Mutations in a minibinder against a Clostridium serine/threonine kinase related protein

The starting design was a 70-residue helical minibinder, modelled against a serine/threonine kinase related protein from Clostridium. The target sequence may cover only one domain of that protein.

Target: MNKDYENNCGLDLSGCKFLGEGHHGKVFLMEDGKVIKICTTVRSCKSEYLILKKVNGSKYFPKVYKYEYLYMIRDYVGGECMRDYIKTHGLSKVLALNVINLLEEFKRLKFTKIDIRCKDIFVQEKENVMVIDPKGCYSRHKKYPSHLIKGLKKSMYLEKFLKILKNERPDLYDEWILNGYLK

Starting design: MERNPLTPEQRKRGEALLRFLREEYAKYRRTGDPEEGATPSQMAHLLNIFLFLGVISQEEFDEAMREVEQ

This is the structural model for those sequences.
Amino acid sequence: MNKDYENNCGLDLSGCKFLGEGHHGKVFLMEDGKVIKICTTVRSCKSEYLILKKVNGSKYFPKVYKYEYLYMIRDYVGGECMRDYIKTHGLSKVLALNVINLLEEFKRLKFTKIDIRCKDIFVQEKENVMVIDPKGCYSRHKKYPSHLIKGLKKSMYLEKFLKILKNERPDLYDEWILNGYLK
Amino acid sequence: MERNPLTPEQRKRGEALLRFLREEYAKYRRTGDPEEGATPSQMAHLLNIFLFLGVISQEEFDEAMREVEQ
């Protein structure tokens, strides 16, 4: 006797562990190390899925494996958010460069919004970075990372970040100056 | 203990998810169009996931499944 609802329609959800909840939904860790996210609305779930599908293949975003209506299955993104991370570890040259490269990846993916908050960047092993949900990345227009800059200023790391940017990517530093982003 | 029971707020969100799913199933039933709402198969699938993860109660699951089976 086969009862699809008893087998979760071919999904193995045994051993799932609740990881958290927010405005975006509930997230559970699966035994294979992926997560299942149950979204709060159909619209938000679809929007988030379509973005992850479009950016799929970038090392800065979790791979998405399945989407159906109110849930998706994607890579687990662990690690501490950058806002909290730099409070205890500081801003290294490696982390700053990885964030700069993240902003360049947004441009490569043709995001119309080139901005992100420190709290939405998750620090991985060797200070690689990942982003789970780049809200508004194709629907909003912003050519300058104002929230990132504000977050770095609040943490007292903006000057260090800009020094690293100037030394390592003077072309980008000059662009930021020319466009008035740093005033 | 690493497992935490869901808070009342989390349970209320589960109830809201169930309400949205029921409305999407009702939309399918009115139109007969699988592009206009949740099909019986999608409804049953999501109800099983919600129950297994503790998003909805057994009573909520049983009630909603009766709607699908009708």
């Amino acid at each position: 006797m086969n009862k699809d609802y008893e087998n979760n329609c071919g999904l193995d959800l045994s051993g799932c562990k609740f990881l958290g909840e927010g405005h975006h939904g509930k997230v559970f860790l699966m035994e294979d190390g992926k997560v299942i996210k149950i979204c709060t609305t159909v619209r938000s779930c679809k929007s988030e899925y379509l973005i992850l599908k479009k950016v799929n293949g970038s090392k800065y975003f979790p791979k998405v494996y399945k989407y159906e209506y109110l849930y998706m299955i994607r890579d687990y993104v662990g690690g501490e958010c950058m806002r909290d991370y730099i409070k205890t570890h500081g801003l290294s040259k490696v982390l700053a460069l990885n964030v700069i490269n993240l902003l360049e990846e947004f441009k490569r993916l043709k995001f119309t919004k080139i901005d992100i908050r420190c709290k939405d960047i998750f620090v991985q092993e060797k200070e690689n970075v990942m982003v789970i949900d780049p809200k508004g990345c194709y629907s909003r227009h912003k050519k300058y990372p104002s929230h990132l800059i504000k977050g770095l200023k609040k943490s007292m790391y903006l000057e260090k970040f800009l020094k690293i940017l100037k030394n390592e990517r003077p072309d980008l530093y000059d662009e930021w100056i020319l466009n008035g982003y740093l005033k | 203990m690493e497992r935490n029971p869901l808070t009342p707020e989390q349970r209320k969100r589960g109830e809201a998810l169930l309400r949205f799913l029921r409305e999407e199933y009702a939309k399918y039933r009115r139109t007969g169009d699988p592009e206009e709402g949740a099909t019986p198969s999608q409804m049953a699938h999501l109800l099983n996931i919600f129950l297994f993860l503790g998003v909805i109660s057994q009573e909520e699951f049983d009630e909603a499944m009766r709607e699908v089976e009708q």

The binder's second helix made most of the interface. Its Ile49, Phe50 and Leu53 covered a hydrophobic patch that included target Leu13, Phe28 and Ile38, while its His45 and Leu46 lay against target Tyr71. From the first helix, Arg13 formed a salt bridge with target Glu21, and Glu24 hydrogen-bonded to target Tyr69.

All structures and outcomes here came from computation, and none was measured in an assay. Each mutant was built on and compared with the best design so far, called the template.

F20L greatly improved predicted binding. In the binder's first helix, Phe20 had only grazed target Thr40, whereas Leu20 rested against target Thr41 and Leu70. Binder Glu24 also gained a contact with target Val42. The smaller, branched side chain probably fitted this surface more easily than a rigid ring. This mutant became the template.

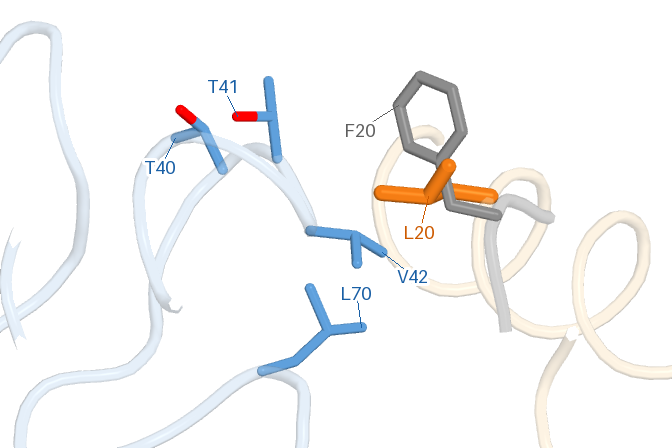
F20L, with the old side chain in gray, the new one in orange, and target Thr40, Thr41, Val42 and Leu70 in blue. In every panel, a dashed line is a polar contact in that particular model; the description keeps to bonds found in a majority of the models.

A16E/L46M left predicted binding about the same. Binder Ala16, in the first helix, had no consistent partner; Glu16 formed a salt bridge with target Lys26 but sat near the like charge of target Glu21. Binder Met46 kept the leucine's contact with target Tyr71 and exchanged Tyr69 for Ile38 and Leu70. The binder shifted, losing its Arg13 salt bridge and the new Leu20 contacts, so gains and losses may have cancelled. The template was kept.

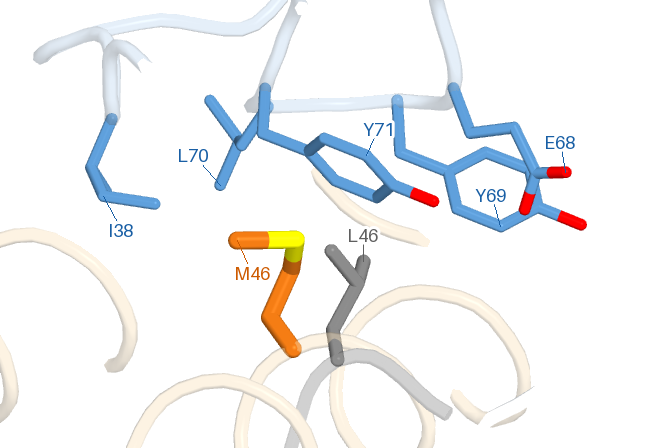
L46M beside target Ile38, Tyr69, Leu70 and Tyr71.

M1L/L46R had a strongly negative predicted effect and was dropped. Binder Met1 had touched target Ser14, and binder Leu46 had lain against target Tyr69 and Tyr71. The mutant could not be placed reliably, so its contacts were unknown. Burying a charge at position 46 was a plausible cause, although the two mutations were not separated.

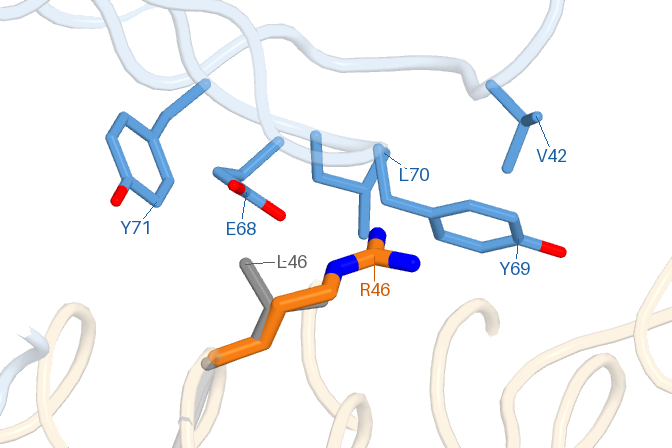
L46R overlaid on the template's pose, near target Tyr69, Leu70 and Tyr71.

Q10N/L46M was predicted to bind better and became the template. In the first helix, Gln10 had contacted target Phe18 and made a backbone hydrogen bond with target Lys26; the shorter Asn10 only brushed target Phe28. Binder Met46 again reached target Ile38, Leu70 and Tyr71, and the binder again shifted at the expense of its Arg13 salt bridge and Leu20 contacts. This time its N-terminal loop gained a hold, with Met1 against target Leu11 and Asp12, and Asn4 hydrogen-bonded to the backbone of target Leu13. That may have tipped the balance, but neither mutation could be credited alone.

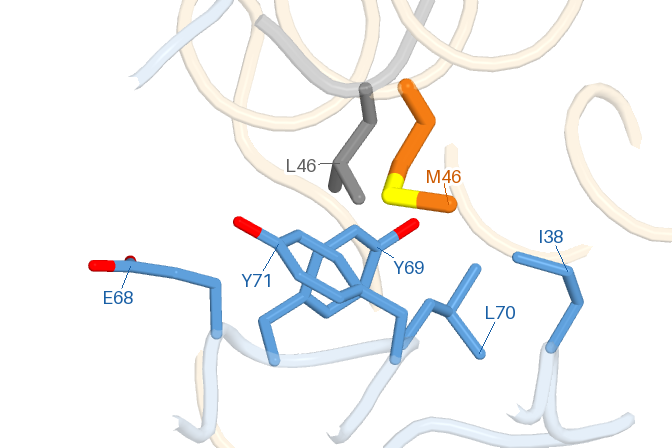
L46M among target Ile38, Glu68, Tyr69, Leu70 and Tyr71.

For A38L the predicted effect was positive. Ala38, in the loop before the binder's second helix, had scarcely reached target Val42. Leu38 settled against it, as did binder Glu24, although binder Met46 lost target Ile38. The longer hydrophobic side chain probably covered the valine better, and the mutation was carried forward.

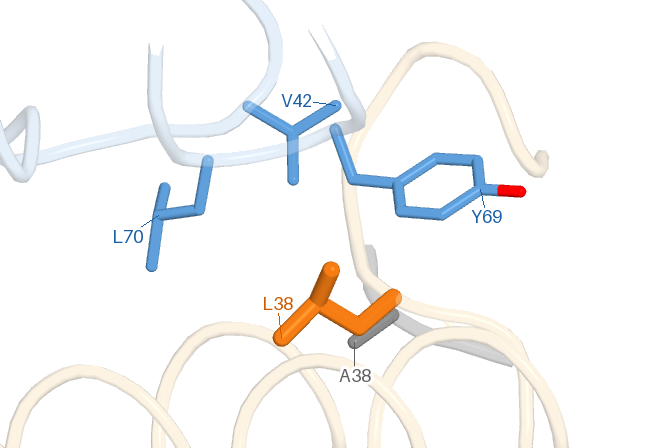
A38L with target Val42, Tyr69 and Leu70.

N4I/E24M sharply reduced predicted binding and was discarded. Binder Asn4 had hydrogen-bonded to the target backbone at Leu13 and Gly15, and binder Glu24 had done so at Val42. No dependable pose emerged for the mutant. Hydrophobic side chains could not replace those bonds, which likely mattered, though either mutation might have caused most of the loss.

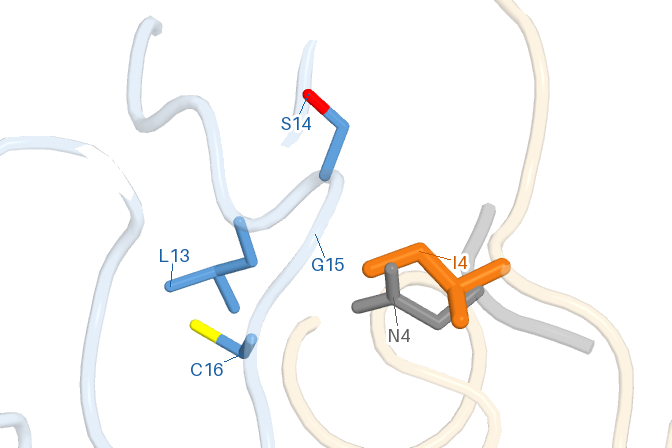
N4I overlaid on the template's pose, beside target Leu13, Ser14, Gly15 and Cys16.

With E2K, predicted binding was unchanged, and so was the template. Glutamate and lysine at this N-terminal binder position both only skimmed target Ser14, so the charge reversal apparently had little to act on.

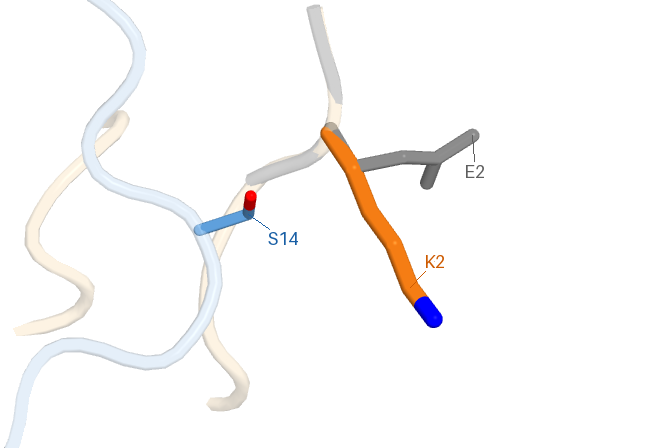
E2K near target Ser14.

E35M was neutral in the prediction and was not retained. Glu35, in a binder loop, had formed a salt bridge with target Lys46, and Met35 leaned on the same lysine. Either the charge pair contributed little, as is common for exposed ones, or the new packing made up for it.

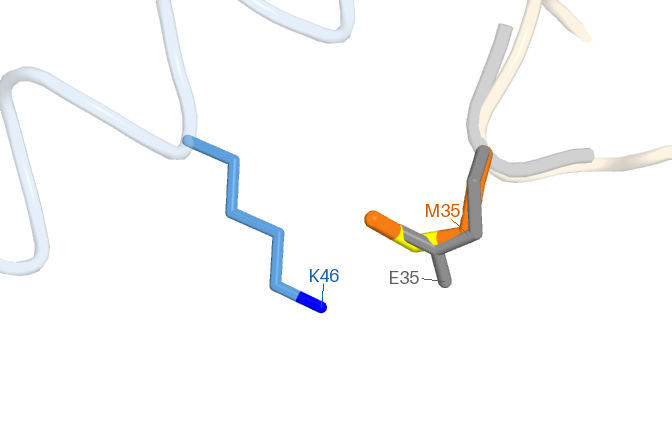
E35M beside target Lys46.

M46A was predicted to bind far worse. Binder Met46 had nestled against target Leu70 and Tyr71, and with alanine there the binder had no reliable placement. Since both leucine and methionine had supported an interface, this single mutation suggested that the site needed a sizeable hydrophobic side chain. Met46 stayed.

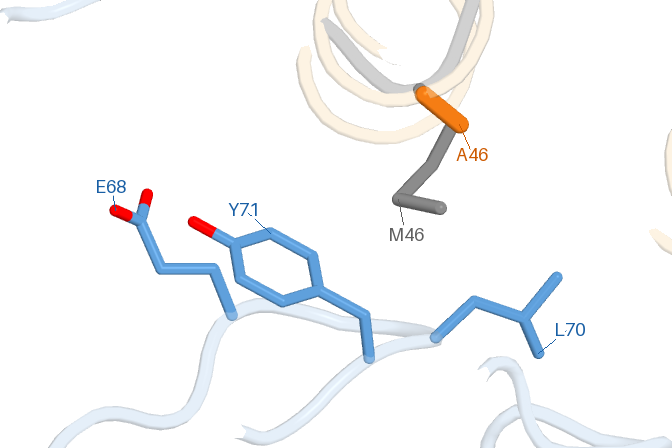
M46A overlaid on the template's pose, with target Glu68, Leu70 and Tyr71.

E36D/F52M made no clear difference to predicted binding. In the binder's loop, Asp36 preserved the glutamate's salt bridge with target Arg43. In its second helix, Phe52 had lain against target Glu6 and Asn8, whereas Met52 turned to target Leu13, and binder His45 lost target Cys9. The exchange seemed roughly even, and neither mutation was kept.

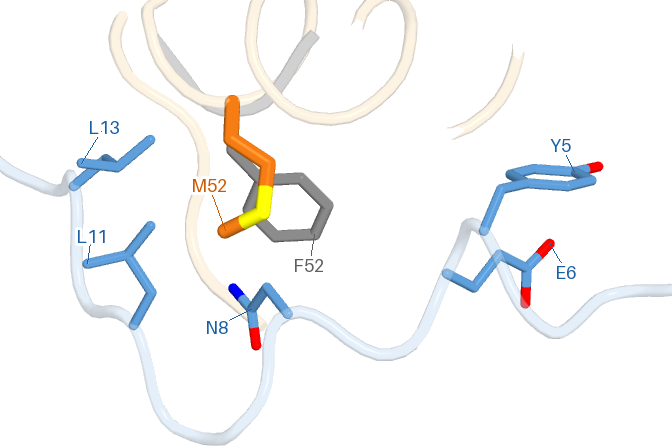
F52M with target Glu6, Asn8 and Leu13.

Q42F also left predicted binding essentially unchanged. Both side chains at this second-helix position rested on target Tyr69. Binder Leu38 and Met46 picked up target Leu70 and Ile38 respectively, while binder Glu24 lost its packing against target Val42. The ring brought no evident net benefit, and the template kept Gln42.

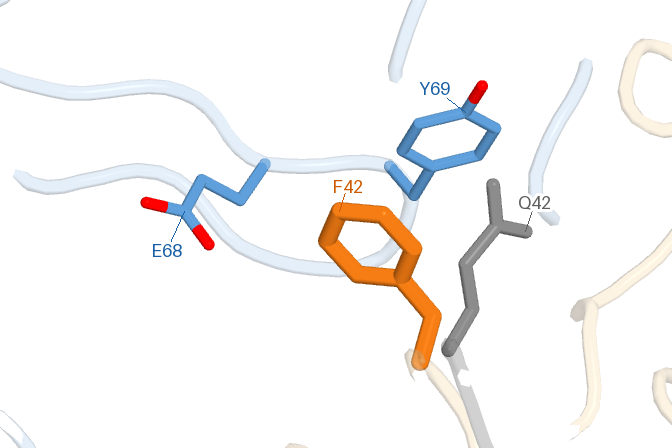
Q42F beside target Glu68 and Tyr69.

The predicted effect of M1V was neutral. Binder Met1 had lain along target Gly10, Leu11 and Asp12. Val1 kept the Asp12 contact and met target Asn7, making a backbone hydrogen bond there. The binder's terminus appeared to have more than one comparable resting place, and the mutation was set aside.

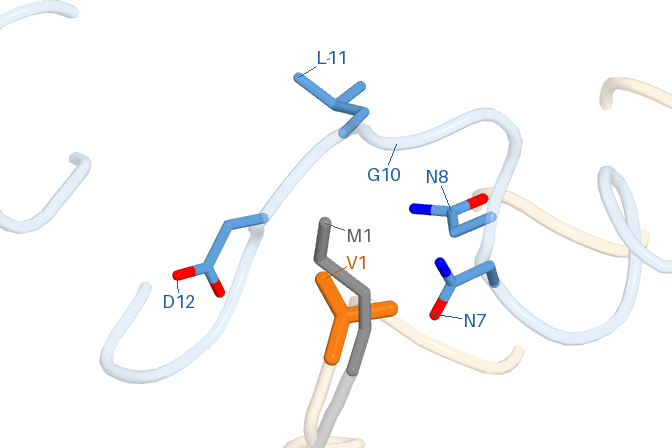
M1V near target Asn7, Gly10, Leu11 and Asp12.

F52N was predicted to bind about as well as the template, which remained in place. Binder Asn52 gave up the ring's contact with target Glu6 but stayed against target Asn8 and hydrogen-bonded to it. This polar edge of the site seemed to accept an amide as readily as an aromatic ring.

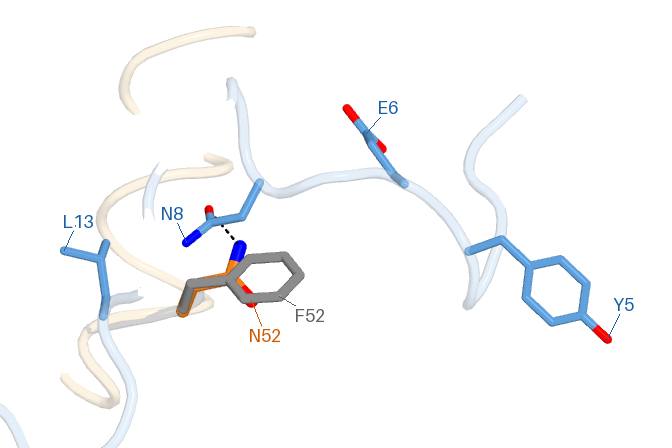
F52N with target Tyr5, Glu6, Asn8 and Leu13.

E2L had no appreciable predicted effect and was not adopted. Like glutamate and lysine before it, binder Leu2 made only glancing contact with target Ser14, consistent with a position on the fringe of the interface.

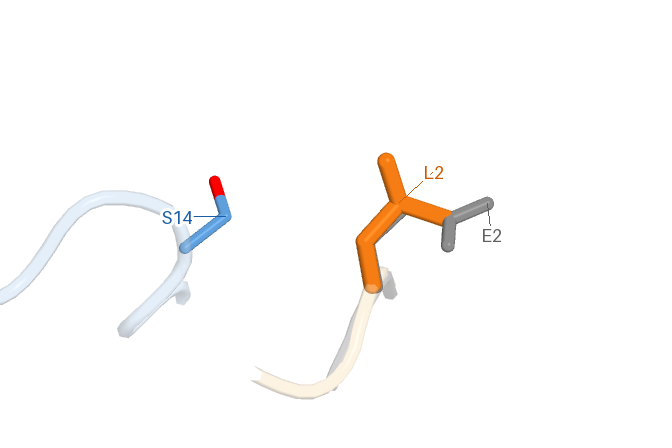
E2L near target Ser14.

After E36L, predicted binding stayed level. Binder Leu36 lost the salt bridge with target Arg43 and made only faint contact with that residue and target Val42. As at binder position 35, the charge pair appeared dispensable. The template did not change.

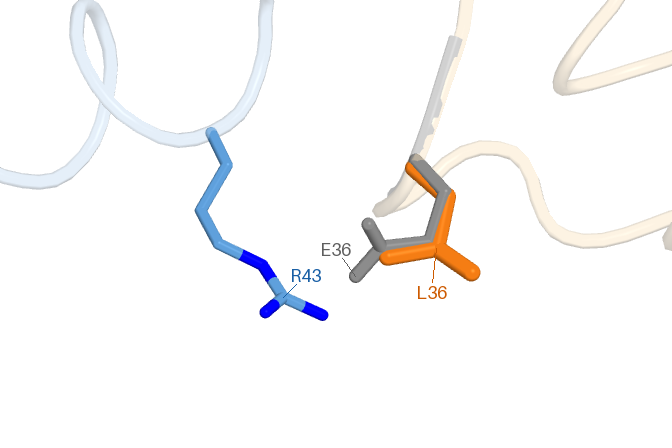
E36L beside target Arg43.

H45Y greatly reduced predicted binding and was rejected. In the second helix, His45 had sat against target Cys9 and Tyr69 and hydrogen-bonded to target Glu68. The mutant's pose was too uncertain to read. Tyrosine may have been too long for the space, or unable to reproduce the histidine's hydrogen-bond geometry.

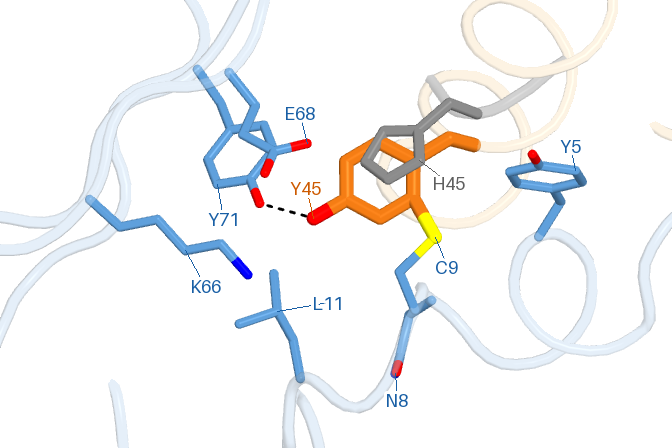
H45Y overlaid on the template's pose, among target Tyr5, Cys9, Glu68 and Tyr71.

For R13F the predicted effect was strongly negative. Binder Arg13 had lain against target Phe18 and Lys26, whereas Phe13 contacted target Gly25, Lys26, Ile38 and Thr40 in a shifted pose. Binder Asn10 gained a hydrogen bond to target Lys26, and binder Leu20 regained target Leu70. However, the N-terminal loop loosened: Met1 lost target Asp12, and Asn4 lost target Ser14 and its bond to the Leu13 backbone. Those losses may have outweighed the new packing, and Arg13 was retained.

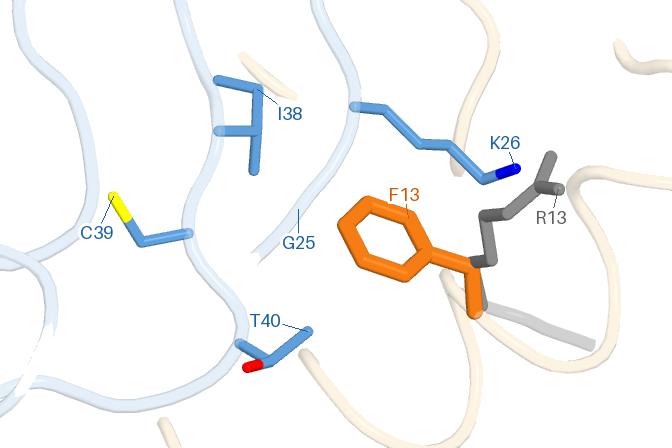
R13F, with the template overlaid on the new pose, near target Gly25, Lys26, Ile38 and Thr40.

The best design overall was the template reached with A38L. It carried Q10N/F20L/A38L/L46M and was predicted to bind far better than the starting design, with a confidently modelled interface.

Final design: MERNPLTPENRKRGEALLRLLREEYAKYRRTGDPEEGLTPSQMAHMLNIFLFLGVISQEEFDEAMREVEQ

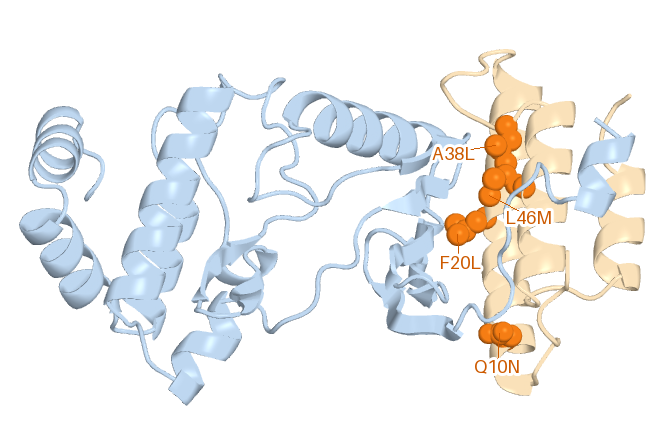
The final complex, with the target in pale blue, the binder in pale orange and the side chains of Q10N/F20L/A38L/L46M as orange spheres.

Taken together, the predictions favored a binder whose second helix laid hydrophobic side chains across target Leu13, Phe28, Ile38, Leu70 and Tyr71. Binder Ile49, Phe50 and Leu53 supplied much of that surface, though they were never varied. In the same helix, position 46 called for a substantial nonpolar residue such as methionine or leucine, and histidine was much preferred to tyrosine at 45. Beside target Thr40 to Val42, leucine was favored over phenylalanine at binder position 20 and over alanine at 38. Binder Asn10 and Met46 showed a predicted benefit only as a pair.

The predictions also favored keeping binder Arg13, along with Asn4 and Glu24, whose hydrogen bonds to the target backbone were tested only together. Binder positions 1, 2, 35, 36, 42 and 52 each tolerated substitution, even where a salt bridge was lost. The changes to avoid were alanine, and probably a charge, at 46, tyrosine at 45, phenylalanine at 13, and the joint replacement of Asn4 and Glu24 with hydrophobic residues.